Fitting a minibinder to a largely nonpolar surface

How does a small protein grip a surface made mostly of nonpolar side chains and backbone? Nonpolar groups need close, well-shaped partners, while backbone groups that lose their water need hydrogen bonds in return. This is the problem posed by the target here, a bacterial dinitrogenase iron-molybdenum cofactor biosynthesis domain-containing protein. All structures and binding effects below come from computation, not from experiment.

Target: MRKEKIAVPTNNPGGLAAERSDHFGHCDTYTVVDIVDGVIARTETANNNGHEEGGCLVPVRKLGELGVEAILVGGIGTRPLQGFAEQGIEVFFAPKALFPDAGSAVDGLLPSKFTVSV

Starting binder, 86 residues: SLEEKKKFIRLVIETVIAGLEEQGNIEAARELRRLKNRSGLSEIVVQRILRAFAEEQGPNPRPFVKVSKIRPLGEAFIKILEEELQ

Backbone model:
């Protein structure tokens, strides 16, 4: 059984139907999605209101405390990218133009039904 | 099926193009878009693109495009598609 926890920066109110945030760290909420064997099993929201002083690393630490394994972003600078790496959080690119809501981003990026021989 | 693989690949290529643009690599994005629009995605090309994707993102590739792999994937996809059109 494969279990994954993925964060998606979203606008209020959060959830799978919520519009993606333009920024990974200046978002209303994080929509946190649990995936089990390639299927969405649970969705939760975590408020990001009151973005704390300390710059781009505050949300990096918050997501680490939530046990998030990956984040789907529409853009990210070098410093927060390294911060996520230090927390063991993978950073995946999912452009908002192709994946406008959290559900479409997660569904479009879930493991495919085929395996690639290497 | 081949059609499912083509759908996946088109989405991955579009994502890589958008990623190159986000990173300021406008010339590479334009070239990859041009090549994508001209490709018929033969089965051989599909297999080559999937292999290149797996090499950057692991033996069981997720459909996610790692931010750190956008540029190497773009370079690999451009090479594969250029060779198809020659």
């Amino acid at each position: 059984m494969r279990k994954e926890k993925i964060a998606v920066p979203t606008n209020n109110p959060g959830g799978l139907a919520a519009e993606r945030s333009d920024h990974f760290g200046h978002c209303d909420t994080y929509t946190v999605v649990d995936i089990v064997d390639g299927v969405i099993a649970r969705t939760e929201t975590a408020n990001n209101n009151g973005h704390e002083e300390g710059g781009c690393l505050v949300p990096v630490r918050k997501l680490g405390e939530l046990g998030v394994e990956a984040i789907l972003v529409g853009g990210i600078g070098t410093r927060p990218l390294q911060g996520f790496a230090e927390q063991g959080i993978e950073v995946f690119f999912a452009p908002k133009a192709l994946f406008p809501d959290a559900g479409s981003a997660v569904d479009g990026l879930l493991p495919s039904k085929f395996t690639v021989s290497v | 099926s081949l059609e499912e693989k083509k759908k996946f690949i088109r989405l991955v290529i579009e994502t890589v193009i958008a990623g190159l643009e986000e990173q300021g690599n406008i010339e590479a994005a334009r070239e990859l878009r041009r090549l994508k629009n001209r490709s018929g995605l033969s089965e051989i090309v599909v297999q080559r693109i999937l292999r290149a994707f797996a090499e950057e993102q692991g033996p069981n590739p997720r459909p996610f495009v790692k931010v750190s792999k956008i540029r190497p994937l773009g370079e690999a996809f451009i090479k594969i598609l250029e060779e198809e059109l020659q």

At the start, the binder's first helix lies against target F93, P95, F99 and F114, and its third reaches V116. The following loop and the beginning of the fourth helix run along the target's E90 to F93 strand. Edits always name binder residues, and each variant is compared with the template, the best design so far.

What happens with L50K and F64N? Result: computed binding goes down sharply. In the template, binder L50 touches target V116, and loop residue F64 sits among target I6, L72, F92 and L109. The variant cannot be placed reliably, so its contacts are unknown. Both edits put polar groups where nonpolar ones met the target, and either could be responsible.

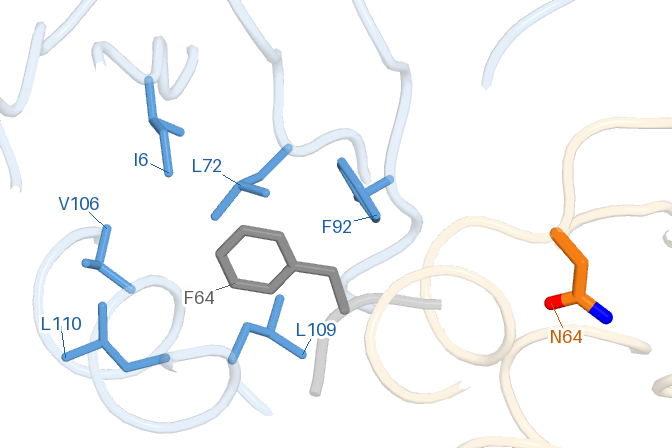
F64N laid onto the earlier pose near target L72, F92 and L109, with the old side chain gray, the new one orange and target residues blue. Here and below, any dashes link polar atoms that lie close in one sampled model; a bond that most other predictions lack is treated as absent in the text.

How do T15Y and P63F fare? Result: the pair is predicted to be neutral. In the first helix, tyrosine keeps threonine's contacts with target F93 and P95 and adds a hydrogen bond to the F93 backbone. In the loop, residue 63 moves from target L110 and P111 to F99, G108 and F114. Binder L11 loses target F99 and binder V67 loses target L81, which may offset the gains.

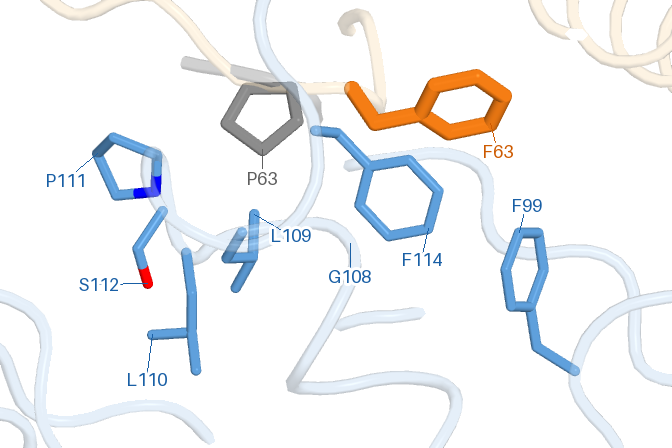
P63F with target F99, G108, L110, P111 and F114.

What about P63V with F64Y? Result: computed binding hardly moves. Valine touches target L110 and P111, as proline did. Tyrosine keeps phenylalanine's contacts with target F92 and L109 but exchanges I6 and L72 for L110, so one aromatic ring seems to serve about as well as the other.

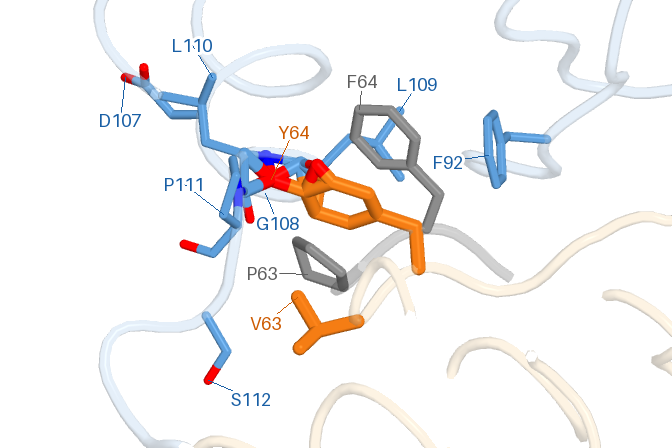
F64Y and P63V with target F92, L109, L110 and P111.

What follows from T15F and V65M? Result: the modelled interface deteriorates severely, leaving no dependable pose. Binder T15 had rested against target F93 and P95, and binder V65 had made a backbone hydrogen bond with F93. Methionine lacks valine's strand-favoring branch and might unsettle that pairing, but the new ring at 15 could also be at fault.

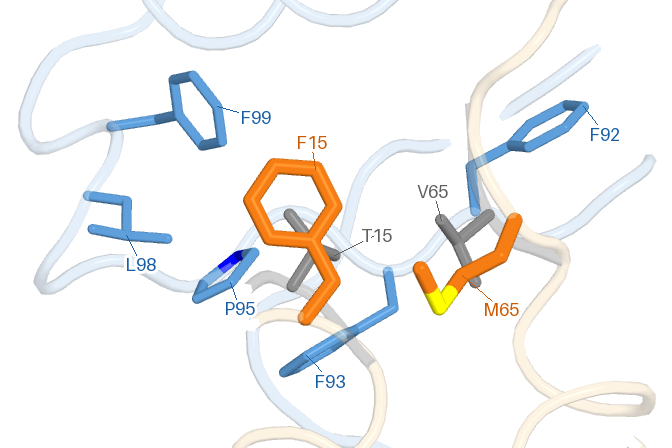
T15F and V65M with target F92, F93, P95 and F99.

Do A18P and E55D make a difference? Result: they are expected neither to help nor to hurt. Proline retains alanine's contacts with target F93 and P95, although binder E22, a turn along the helix, loses F93. In the third helix, E55 only grazed target V118, so the shorter aspartate has little to give up.

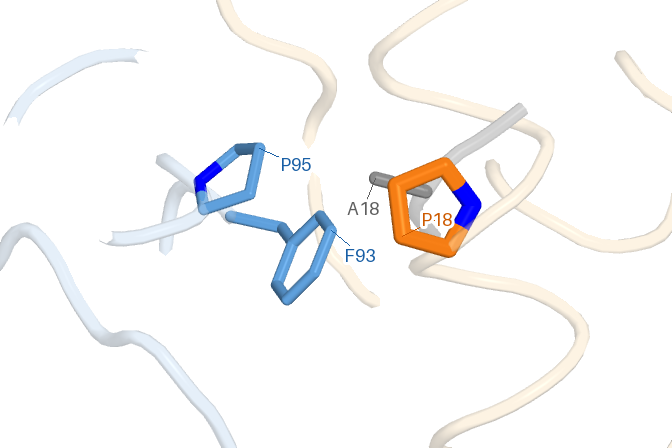
A18P with target F93 and P95.

How does the template take T15W and K66M? Result: the pair is predicted to impair binding. Tryptophan keeps target F93 and P95, hydrogen-bonds to the F93 backbone and reaches F99, which binder L11 loses. Methionine at loop position 66 keeps target F92 but drops lysine's contact with E90, which pairs with binder R62 instead. Crowding or the lost positive charge could explain the decline.

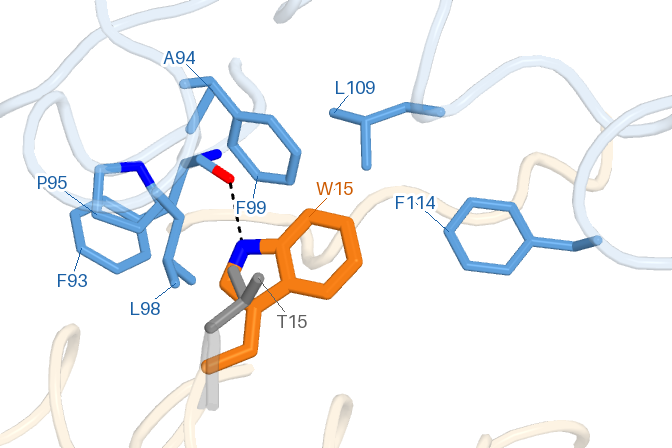
T15W with target F93, P95 and F99.

What is the effect of F8L and G19S? Result: computed binding falls steeply, and no trustworthy pose emerges. In the template's first helix, F8 meets target F114 and G19 just brushes target F93. Leucine removes an aromatic partner, while serine adds bulk where there may be little room. The two effects cannot be separated.

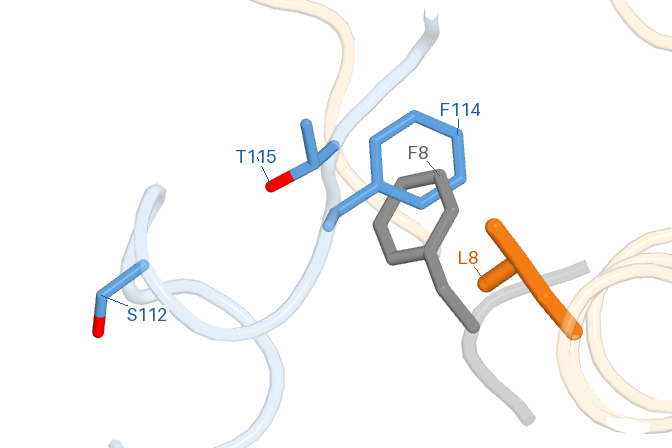
F8L with target S112, F114 and T115.

And L50Y with R62Q? Result: predicted binding stays about level. Tyrosine touches target V116 as leucine did. In the loop, arginine had a salt bridge to target E4 but also lay near the like charge of target R2. Glutamine gives up both and hydrogen-bonds to the backbone of target L109 and L110, apparently an even trade.

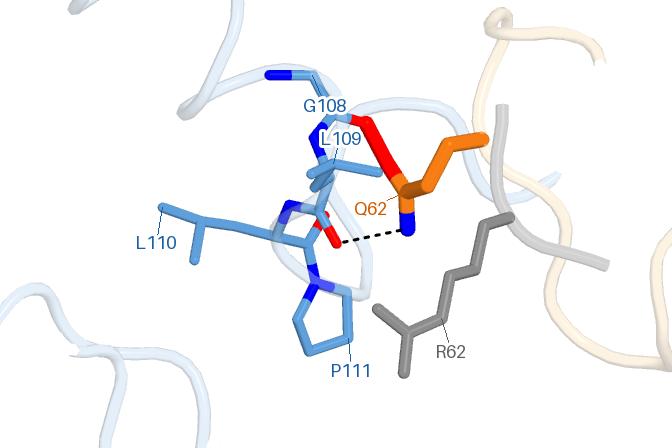
R62Q near target G108, L109, L110 and P111, with the old binder laid onto the new pose.

What do K5E and F64L do? Result: the modelled interface improves greatly, and this variant becomes the template. Leucine at 64 keeps target L72, F92 and L109, gives up I6, and gains A94, F99 and G108, with a backbone hydrogen bond to G108. Binder R62 also bonds to the target L109 backbone. Residue 5, previously without a steady partner, only skims target T115. The likelier cause is that a branched aliphatic side chain fits this hollow better than a flat ring, though neither edit is tested alone.

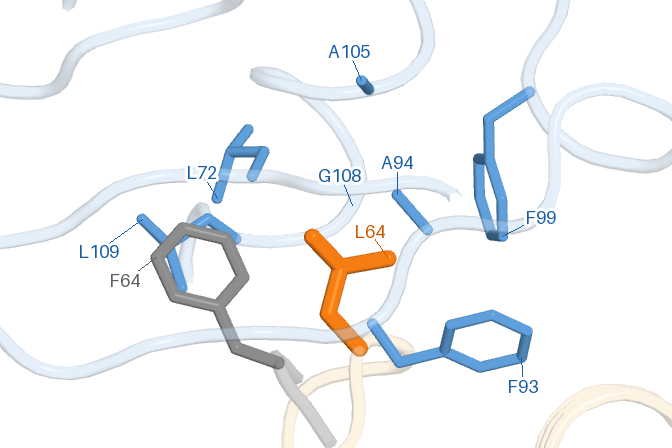
F64L with target L72, A94, F99, G108 and L109.

Where do R62K and L64N lead? Result: they are predicted to be strongly deleterious. Lysine still touches target L109 but loses arginine's hydrogen bond there and its salt bridge to target E4. Asparagine bonds to the target A105 backbone but loses leucine's contacts with L72, A94 and F99. Both variants carrying N64 fare very poorly, suggesting that a polar amide cannot replace nonpolar filling here.

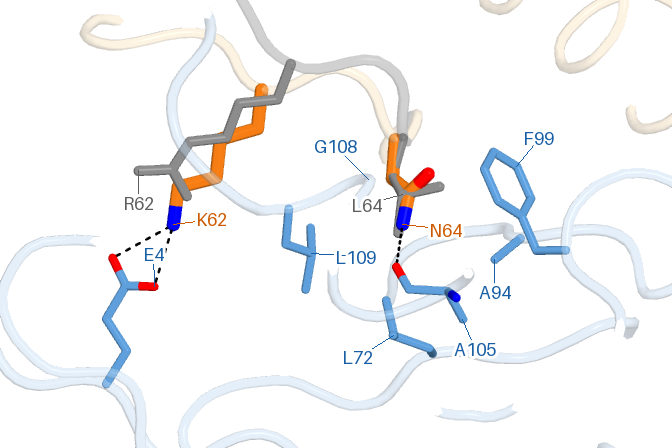
L64N and R62K with target E4, L72, A94, F99, A105 and L109.

How do E22Q and P63Q compare with the template? Result: the modelled interface is about as good as before. Glutamine at 22 meets target G75 and F93 just as glutamate did, so charge seems unimportant there. Residue 63 stays against target G108 and adds a backbone hydrogen bond to it, without evident benefit.

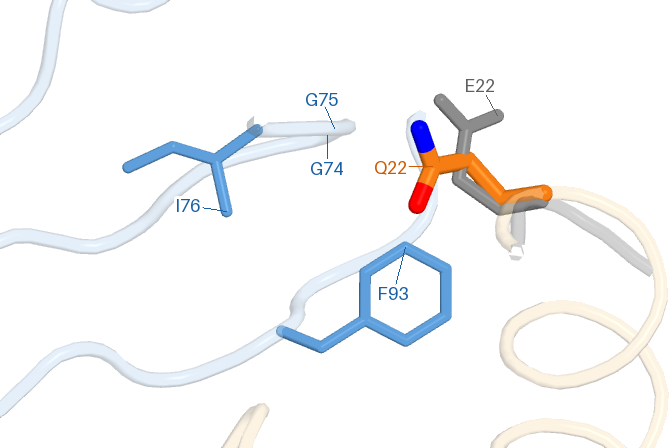
E22Q with target G74, G75, I76 and F93.

What comes of L11E and A54I? Result: these edits are expected to hurt. Residue 11 still touches target F99, but now brings a carboxylate to a nonpolar ring, which is plausibly costly. In the third helix, A54 only grazed target V118. Isoleucine reaches V116, but binder L50 loses that same partner.

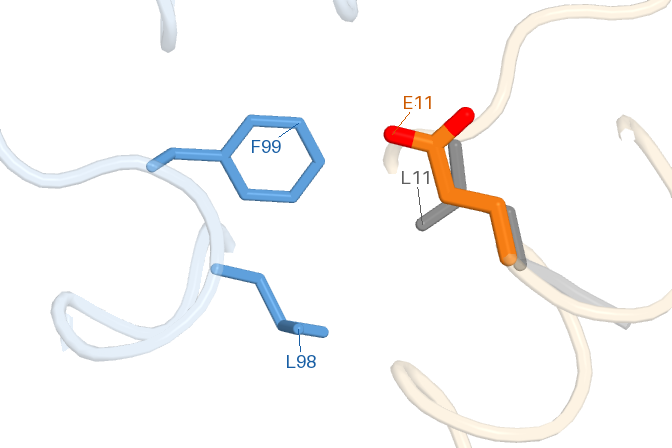
L11E with target L98 and F99.

What changes with A18Y and N60E? Result: computed binding goes up, and both edits enter the template. Tyrosine keeps alanine's contacts with target F93 and P95 and extends to A97 and L98, while binder E14 also gains L98. Loop residue 60, formerly without a steady contact, now meets target P111. Wider coverage of nonpolar surface may explain the gain, with either edit contributing.

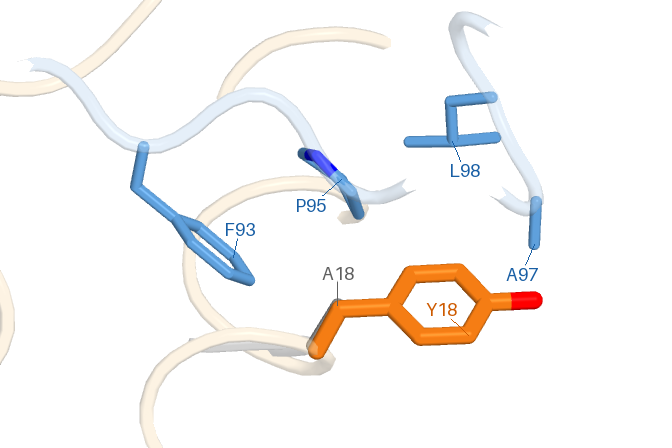
A18Y with target F93, P95, A97 and L98.

How does the template respond to P63V and L64Y? Result: computed binding drops a long way. Residue 63 shifts from target F99, G108 and F114 to L109 and L110. Tyrosine bonds to the target V106 backbone but loses leucine's contacts with A94, F99 and G108. The same two residues were neutral against a template with F64, so the drop probably reflects giving up the fit of L64.

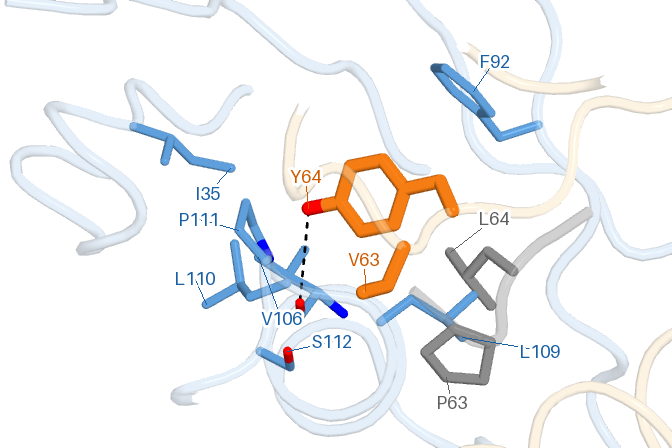
L64Y and P63V with target F92, V106, L109 and L110.

What about E5L with L11M? Result: the modelled interface deteriorates. Residue 5 moves from target V116 to F114, and methionine touches target F99 as leucine did. New contacts appear too, including a salt bridge from binder E4 to target K113, so the contacts do not explain the loss.

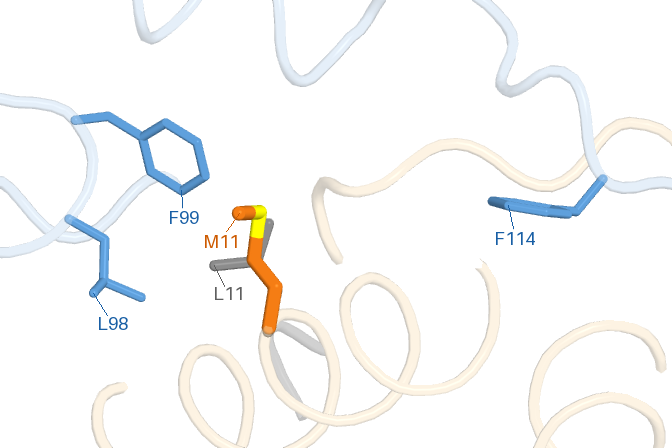
L11M with target L98, F99 and F114.

What is the outcome of E4M and P63A? Result: the pair is predicted to be beneficial and is carried into the template. Binder residue 4 only brushes target T115 and V116, before and after. Alanine keeps proline's contacts with target F99 and F114 and makes a backbone hydrogen bond with G108. Unlike proline, it has a backbone NH to offer. Yet glutamine also bonded to G108 in a neutral variant, so alanine's small size or the removed charge at 4 may matter.

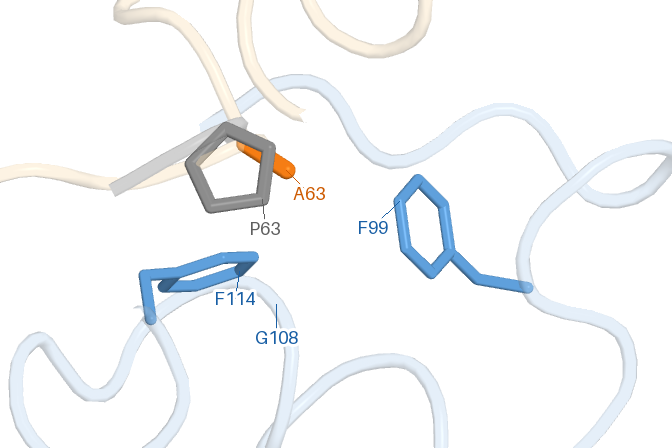
P63A with target F99, G108 and F114.

What happens with F8Y and P61W? Result: they are predicted to impair binding severely, and the variant finds no reliable placement. In the template, F8 touches target F114 and V116, and loop residue P61 nestles among target P111, F114, V116 and V118. An added hydroxyl or a bulky indole could each disrupt this shared nonpolar patch.

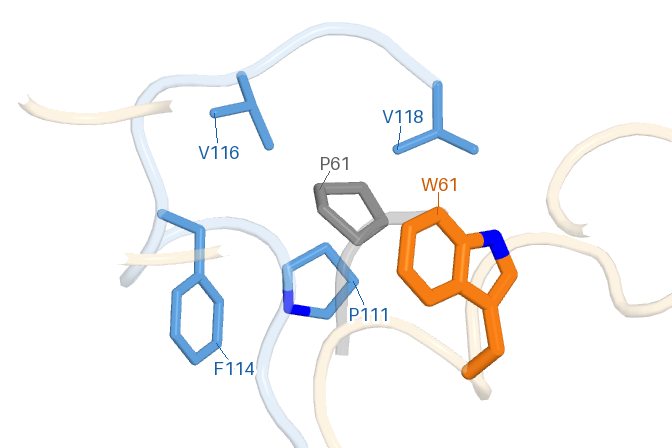
P61W laid onto the earlier pose, with target P111, F114, V116 and V118.

The best design overall carries E4M, K5E, A18Y, N60E, P63A and F64L. Its interface is modelled with confidence, and its predicted binding is far better than that of the starting binder.

Final binder: SLEMEKKFIRLVIETVIYGLEEQGNIEAARELRRLKNRSGLSEIVVQRILRAFAEEQGPEPRALVKVSKIRPLGEAFIKILEEELQ

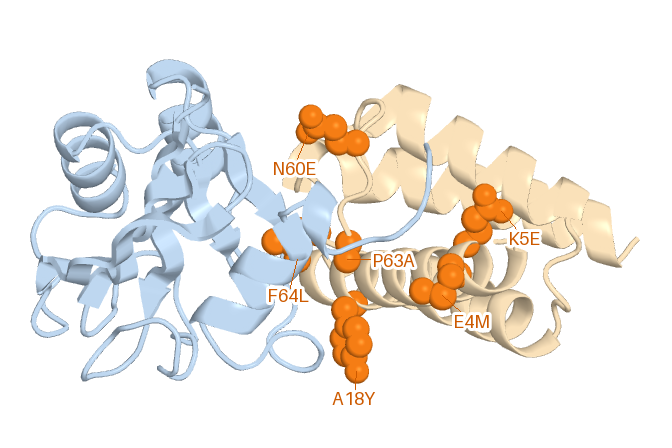
The whole final complex, with the target pale blue, the binder pale orange and side chains that differ from the start as orange spheres.

So what does this target want? Because the edits come in pairs, each preference is an inference. The predictions most clearly favor leucine at binder 64, filling the hollow lined by target L72, F92, A94, F99 and L109, over an aromatic ring or asparagine. They favor a loop that pairs backbone with backbone, binder 63 and 64 with target G108, 65 with F93 and 67 with V91. Alanine suits 63, though the position tolerates variety. The favored design also keeps P61 against the target's tail, R62 bonded to target L109, K66 paired with target E90, and nonpolar V67 and I70 against target F93.

Along the binder's first helix, the predictions favor F8 against target F114, L11 against F99, and a tyrosine at 18 spanning F93 to L98. Enlarging T15 brings no predicted gain, while binder 22, 50 and 55 appear to allow some substitution. They argue for caution in replacing F8, L11, P61 or V65, and above all against trading a close nonpolar fit at 64 for a side-chain hydrogen bond.